Editing a minibinder against a NIPSNAP domain-containing protein

Our target is a NIPSNAP domain-containing protein from Pseudomonadota.

Target sequence: MQSEAIVCEVRYRLDPQKRAEFEEYGRAWVRLIERFGGTHYGFFVPRAAPSNTTISFPGKGRHGEADVAVALFGFPNDAAYRRYRIELPLDPEAAAVIERFAEPPFESYERIFLQPLSGQL

Starting binder: MSEKEKEAKKQVRLALLVAFKAIQEKDLSEETLEVLREQIAKARFALKDVDLEKPDSLTLENVFEKAKTPEAKKEFGPYLRAP

Modelled complex:
């Protein structure tokens, strides 16, 4: 059985001086994603690695950058994702969040689209 | 301005905003077109009871032409910035 579900990962590069504002941004978007029929799987902010953490696959792995946050959310299919994107500013709460964060509280981001492994969502 | 006039202006603005987002698509999706038609219908309905512009002047073609203006880009550009 093949899933039509779509998962979006957004990776943010943060300014530590804007950490609190970024967390407020994140909490608002968790609510908005769910309001528009998405499922938010988590919004995660950077933290220090646990002490004495080693690399499981030497030569293949490394510790990532210290200023990265990740949001992970999904929709049932492409059409649902597109509808979310087009309908978003029609909602007064969403419009207010967009306007509040017109100057975004992050330095940059990148976004990728993922497919769940079979049976996982 | 009356509450009915405020509502009509809001609905016309939303129709323009949806049209602005629609013109960013390489191929206009059926989902986007469906939302746009619904917003135009709402705006036309809201215009019936006010002395602003006539509902019949708010057509799909008319709304797209207004959405392509520099004024629309300035006003609606921020709404392209969502996850």
């Amino acid at each position: 059985m093949q899933s039509e579900a779509i998962v979006c990962e957004v990776r943010y590069r943060l300014d530590p001086q804007k950490r609190a504002e970024f967390e407020e941004y994140g909490r608002a978007w968790v609510r908005l994603i769910e309001r528009f029929g998405g499922t938010h799987y988590g919004f995660f902010v950077p933290r220090a690695a646990p002490s004495n953490t080693t690399i499981s696959f030497p030569g293949k792995g490394r510790h990532g950058e210290a200023d990265v946050a990740v949001a992970l959310f999904g929709f049932p299919n492409d059409a649902a994702y597109r509808r979310y994107r087009i309908e978003l500013p029609l909602d007064p709460e969403a419009a207010a969040v967009i306007e509040r964060f017109a100057e975004p509280p992050f330095e940059s981001y990148e976004r990728i689209f993922l497919q769940p492994l079979s049976g996982q969502l | 301005m009356s509450e009915k006039e405020k509502e009509a202006k809001k609905q016309v603005r939303l129709a323009l905003l949806v049209a602005f987002k629609a013109i960013q698509e390489k191929d206009l999706s059926e989902e986007t077109l469906e939302v746009l038609r619904e917003q135009i219908a709402k705006a036309r309905f809201a215009l019936k009871d006010v002395d602003l512009e006539k509902p019949d002047s708010l057509t799909l073609e008319n709304v797209f032409e207004k959405a392509k203006t520099p004024e629309a880009k300035k006003e609606f550009g921020p709404y392209l910035r969502a996850p």

Nothing here is measured: the structures are computed, and each effect on binding reflects how a predictive model judges the interface.

We begin with K21L, in the binder's first helix, and predicted affinity is essentially unchanged. Leucine rests against the target's I86 and P89 just as lysine does, so the charge seems unnecessary for that contact. The starting design remains the parent, the best design so far.

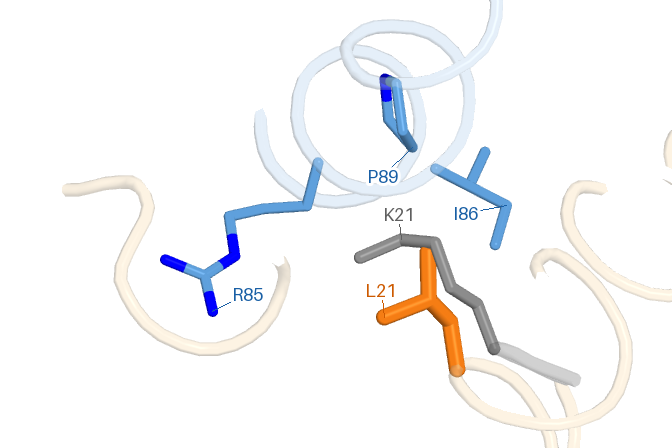
Binder edit K21L, with the old side chain in gray, the new one in orange, and target residues R85, I86 and P89 in blue. In every panel, a dashed line is a polar contact in that particular model; the text counts only contacts that most of the models share.

At the same position, K21F is predicted to be harmless, but no improvement. The ring keeps both contacts and also reaches the target's R85, while binder L80 gains a backbone hydrogen bond to that arginine. Extra contacts need not add up to a benefit, and lysine stays.

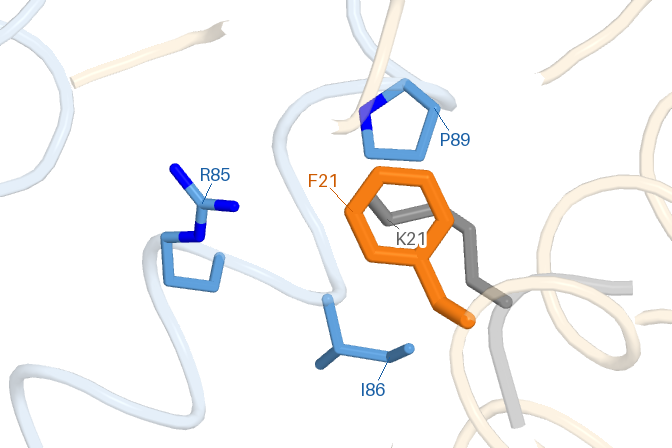
K21F beside target residues R85, I86 and P89.

In the second helix, D49E leaves the modelled interaction about where it was. Neither acidic side chain makes lasting contact with the target, so the added length probably has nothing to act on. We keep the parent.

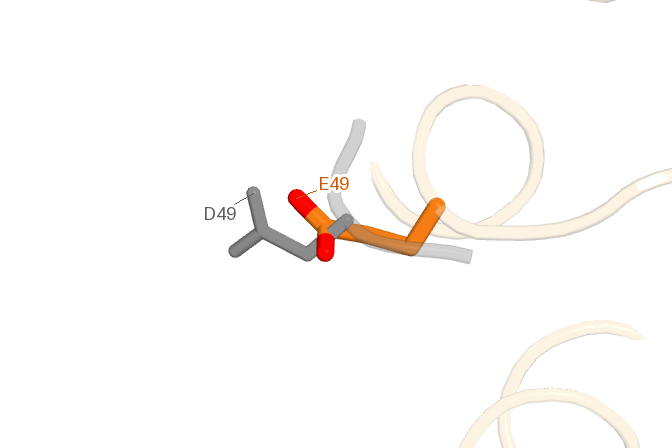
D49E, with no target residue near enough to draw.

The loop edit L52G performs much like the parent in silico. Losing the whole side chain removes no consistent contact with the target, and the edit is not carried forward.

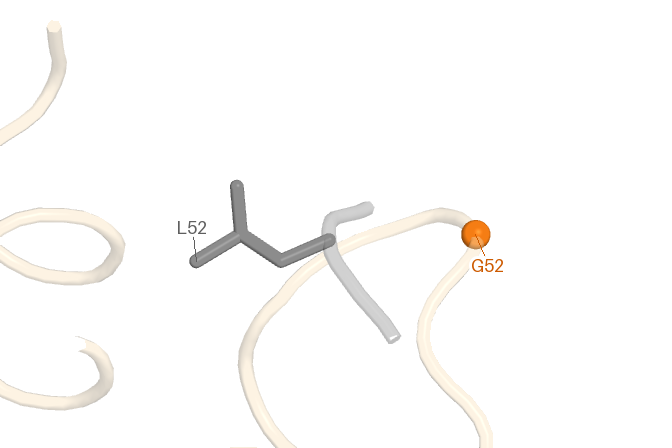
L52G, with the old binder laid onto the new pose and no target residue near enough to draw.

Now take P83K, at the binder's C-terminal tip, which is predicted to destabilize the complex. Proline nestles against the target's aromatic W29 and F73, and its backbone hydrogen-bonds to Y84 and R85. With lysine, the binder cannot be placed reliably. A flexible, charged chain is presumably a poor substitute for a compact ring here, and proline stays.

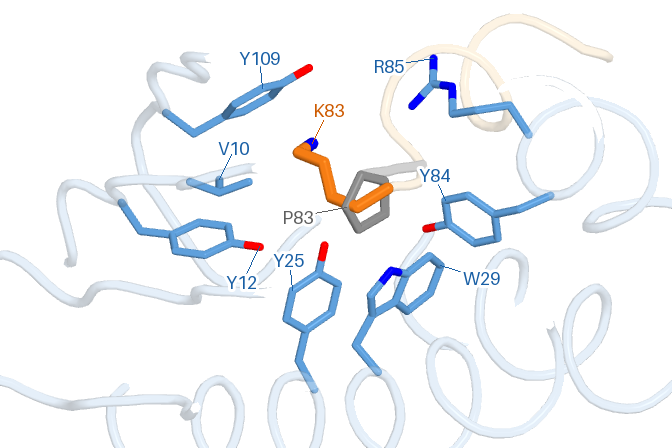
P83K among target residues including Y25, W29, Y84 and R85.

With Q39M, in the second helix, predicted affinity is lower. Glutamine lies against the target's L90, and methionine might seem a natural partner for a leucine. Yet this variant has no dependable bound structure, so contacts cannot tell us why it loses. We set it aside.

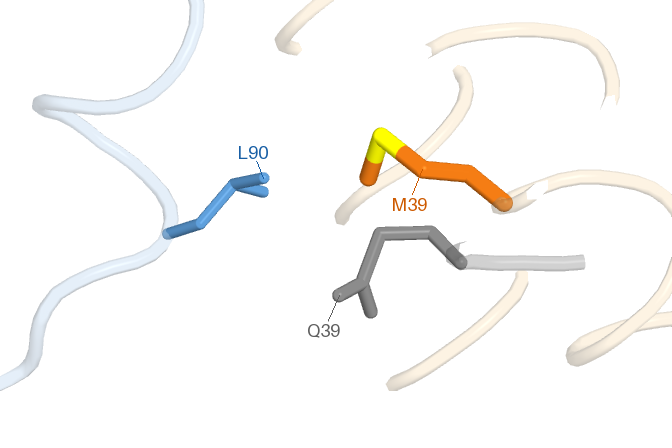
Q39M next to target residue L90.

Next comes R81M, in the fourth helix, and the modelled interaction gets stronger. Arginine only grazes the target's A102, whereas methionine settles against P104, and binder P78 now meets A102. An uncharged, hydrophobic chain plausibly suits these nonpolar loop residues better. This variant becomes the parent.

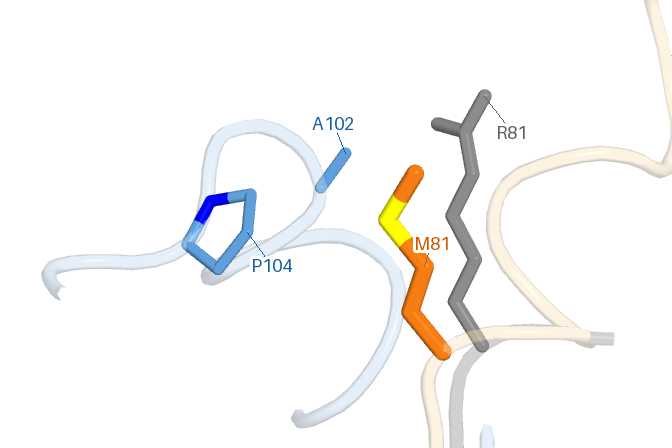
R81M with target residues A102 and P104.

Nearby in that helix, Y79D is predicted to be harmful. Tyrosine spreads across the target's P89, A95 and I98 and hydrogen-bonds to E99. With aspartate, the binder's placement becomes uncertain. The likely trouble is that we lose a broad ring and put a negative charge near a glutamate. Tyrosine is retained.

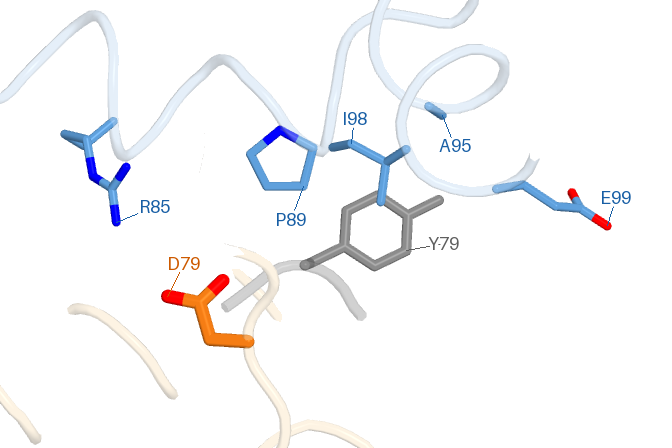
Y79D with target residues R85, P89, A95, I98 and E99.

Back in the first helix, K21R underperforms in silico. In this parent, lysine touches the target's I86 and P89 and hydrogen-bonds to the backbone of R85, but also sits near that residue's positive charge. Arginine keeps the charge on a bulkier group, which may be harder to accommodate. No trustworthy arrangement emerges to confirm that, and we drop the edit.

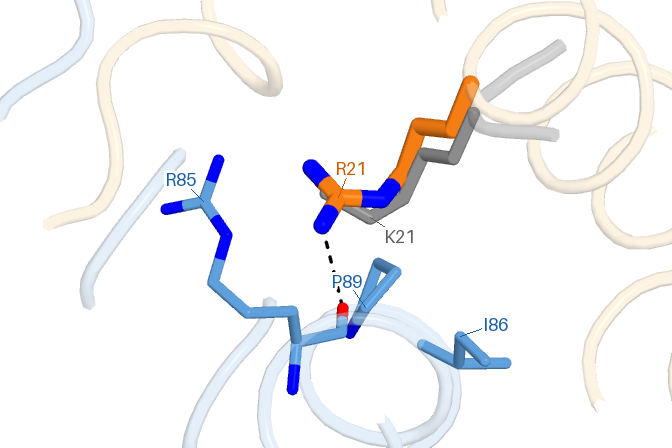
K21R near target residues R85, I86 and P89.

With P83L, at the tip, predicted affinity is far lower. Proline's fit against the target's W29 and F73 gives way to a complex that cannot be modelled with confidence. Since both lysine and leucine lose here, the position probably depends on proline's shape or constrained backbone, beyond simple hydrophobicity. The parent stands.

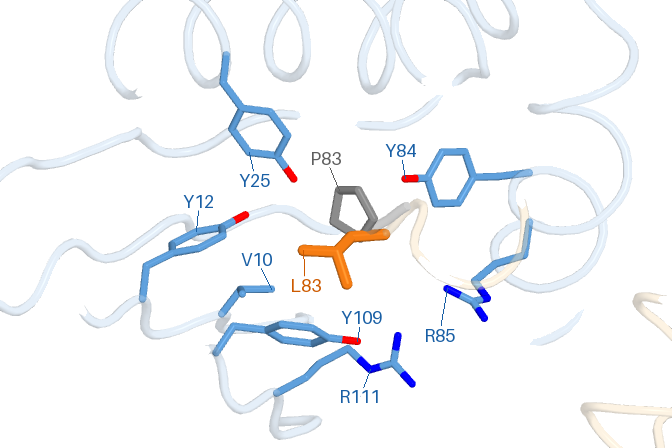
P83L among target residues including Y25, Y84, R85 and R111.

Our next variant, K21M, is predicted to stabilize the complex. Methionine only brushes the target's P89, and the hydrogen bond to R85 is gone. Binder V18 and T32 also lose the target's I86, and binder E31 loses A79. Relief of repulsion from R85 may contribute, but leucine and phenylalanine also removed the charge without a gain, albeit in an earlier parent. The contacts leave the result partly unexplained, and we carry M21 forward.

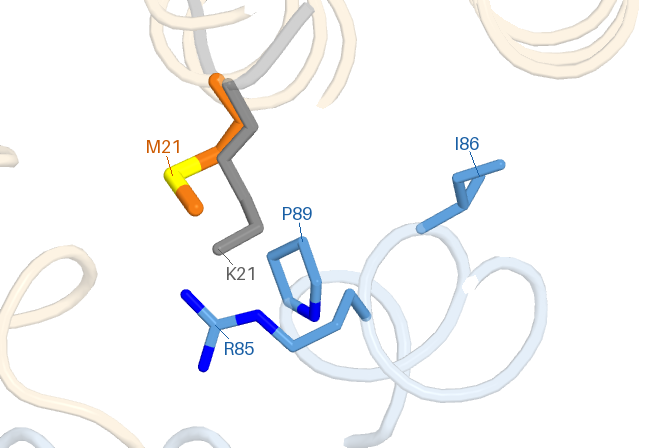
K21M alongside target residues R85, I86 and P89.

In the fourth helix, P78F makes the modelled interaction weaker. Proline touches just A102 on the target, while phenylalanine also reaches I98 and E99, and some contacts with I86 and A79 return. However, binder R13 loses a salt bridge to the target's E99, and binder P83 loses F73. Those losses may outweigh the gains, and we keep proline.

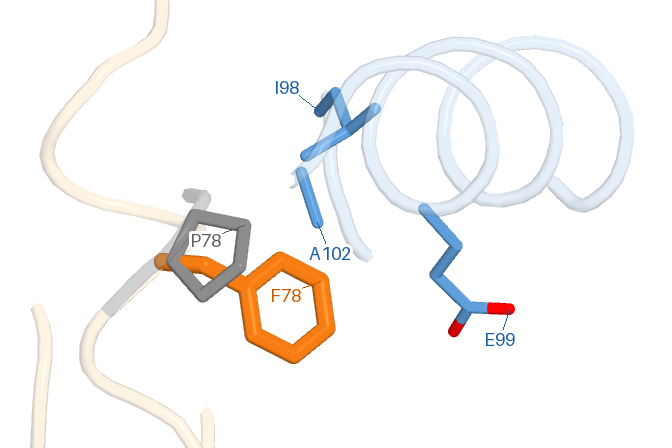
P78F facing target residues I98, E99 and A102.

Shortening a second-helix side chain with Q39N lowers predicted affinity. Asparagine hardly reaches the target's L90, and binder P78 loses A102, although binder M21 and T32 regain I86. Taken with the methionine variant, this suggests that both glutamine's length and its amide matter. Glutamine stays.

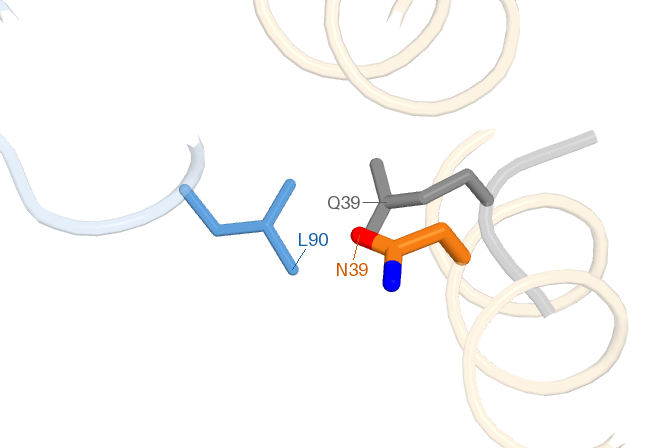
Q39N next to target residue L90.

L60V, in the third helix, is predicted to be neutral. Neither leucine nor valine engages the target steadily, and the binder appears to tolerate the smaller residue. The parent is unchanged.

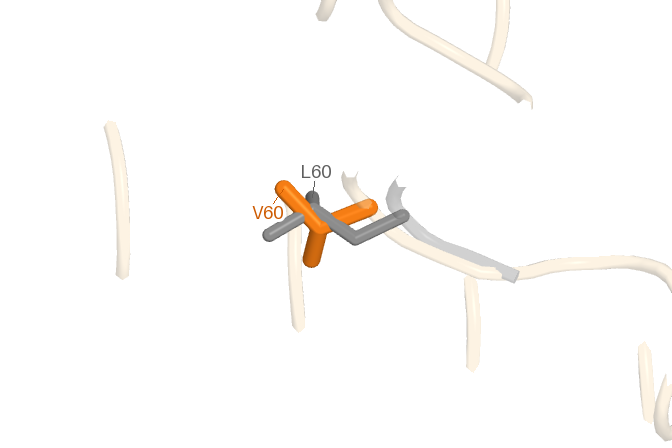
L60V, with no target residue within drawing distance.

Now we have two edits together, F45E and P78K, and the pair underperforms in silico. Position 45, in the second helix, has no regular target partner either way. Lysine at 78 trades the target's A102 for I98 and E99, forming a salt bridge with the latter. As with P78F, contacts with I86 and A79 return, but binder R13 loses its bridge to E99 and binder P83 loses F73. The new bridge may merely replace the old one, though we cannot separate the two edits. Neither is kept.

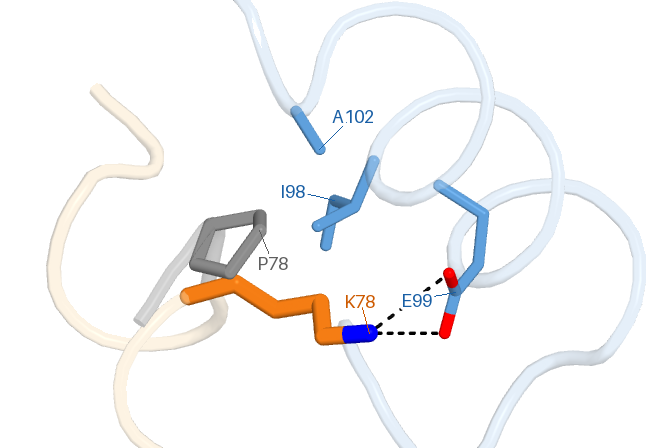
P78K facing target residues I98, E99 and A102.

Y79L, in the fourth helix, is predicted to destabilize the complex severely. Leucine is hydrophobic, but it lacks the flat ring that covers the target's P89, A95 and I98, and the hydroxyl that bonds to E99. No reliable binding geometry is found. With aspartate also losing, the site seems to need tyrosine's particular combination, so we retain it.

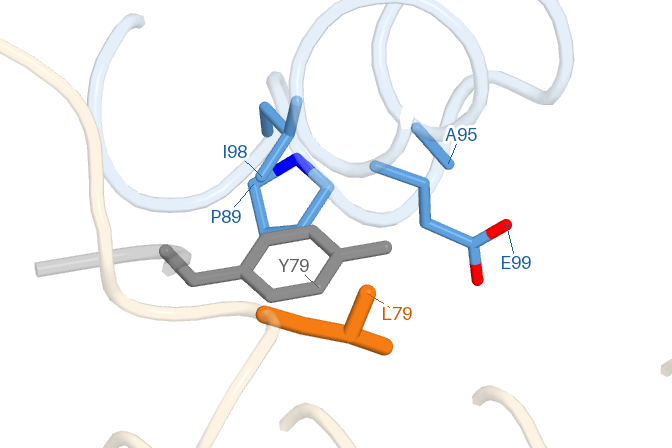
Y79L with target residues P89, A95, I98 and E99.

With V35I, in the second helix, the modelled interaction gets much stronger. Both residues lean on the target's I86, but now binder M21 and T32 join in, and M21 also sits against P89. One extra carbon plausibly improves the hydrophobic fit around I86 as a whole. This is our new parent.

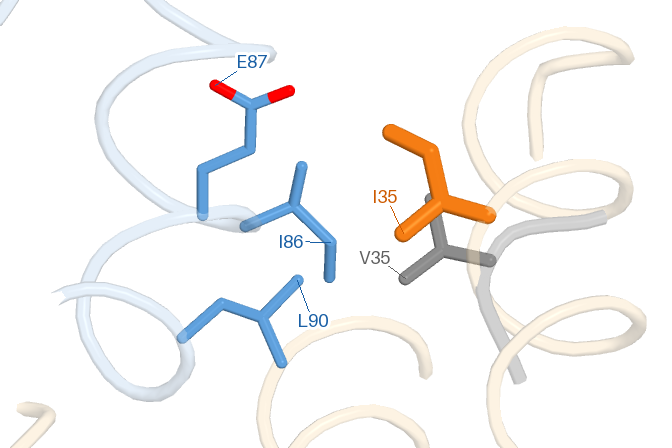
V35I with target residues I86, E87 and L90.

Combining L17I in the first helix with K26G in the following loop gives a variant that outperforms the parent in silico. Isoleucine keeps leucine's contact with the target's P89, and position 26 has no steady partner before or after. Its neighbours change, however: binder E25 now touches and forms a salt bridge with the target's R85, and binder D27 meets I86. Meanwhile, binder M21 loses I86 and P89, and binder P83 loses its backbone hydrogen bond to R85. Glycine may let the loop rearrange, but neither edit can take the credit alone. Both are kept.

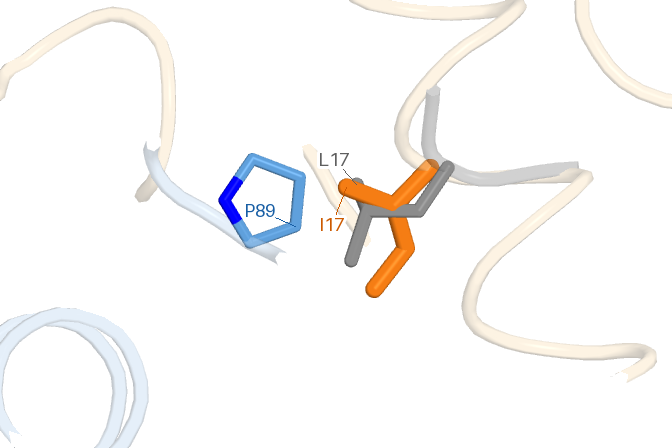
L17I beside target residue P89.

That gives us the best design overall, carrying L17I, K21M, K26G, V35I and R81M. Its interface is confidently modelled, and its predicted affinity is far higher than the starting binder's.

Final binder: MSEKEKEAKKQVRLALIVAFMAIQEGDLSEETLEILREQIAKARFALKDVDLEKPDSLTLENVFEKAKTPEAKKEFGPYLMAP

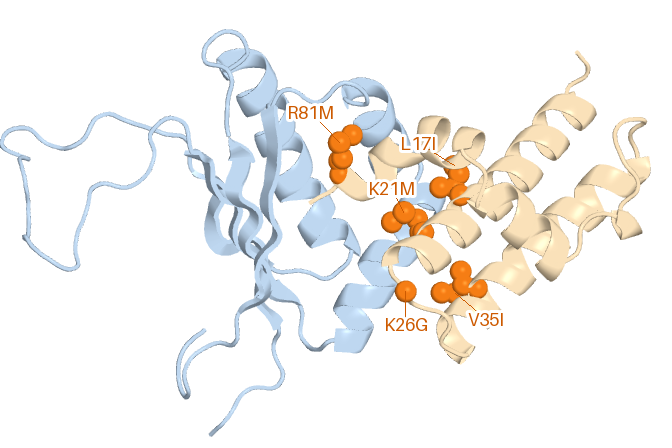
The final complex, with the target in pale blue, the binder in pale orange, and side chains that differ from the start as orange spheres.

So what does this target want from a binder? At the binder's C-terminal end, the predictions favor tyrosine at 79, covering the target's P89, A95 and I98 and bonding to E99, and proline at 83, against W29 and F73. They prefer hydrophobic methionine to arginine at 81, beside the target's P104, and compact proline at 78. The backbone of binder residues 80 to 83 adds hydrogen bonds to the target's Y25, R85 and R111.

Along the target's I86, P89 and L90, the predictions favor mostly nonpolar partners, above all isoleucine at binder position 35, with glutamine retained at 39. Methionine does best at 21, for reasons that remain unclear. Around this patch, the modelled charges are complementary: binder E25, D27 and E31 pair with the target's R85, R82 and R83, and binder R13 pairs with E99, although none of those binder residues was edited.

The predictions argue against replacing the binder's Y79, P83 or Q39, putting arginine at 21, or enlarging position 78 at the expense of existing contacts. They also give little reason to expect gains from binder positions 49, 52 and 60, which lie away from the target.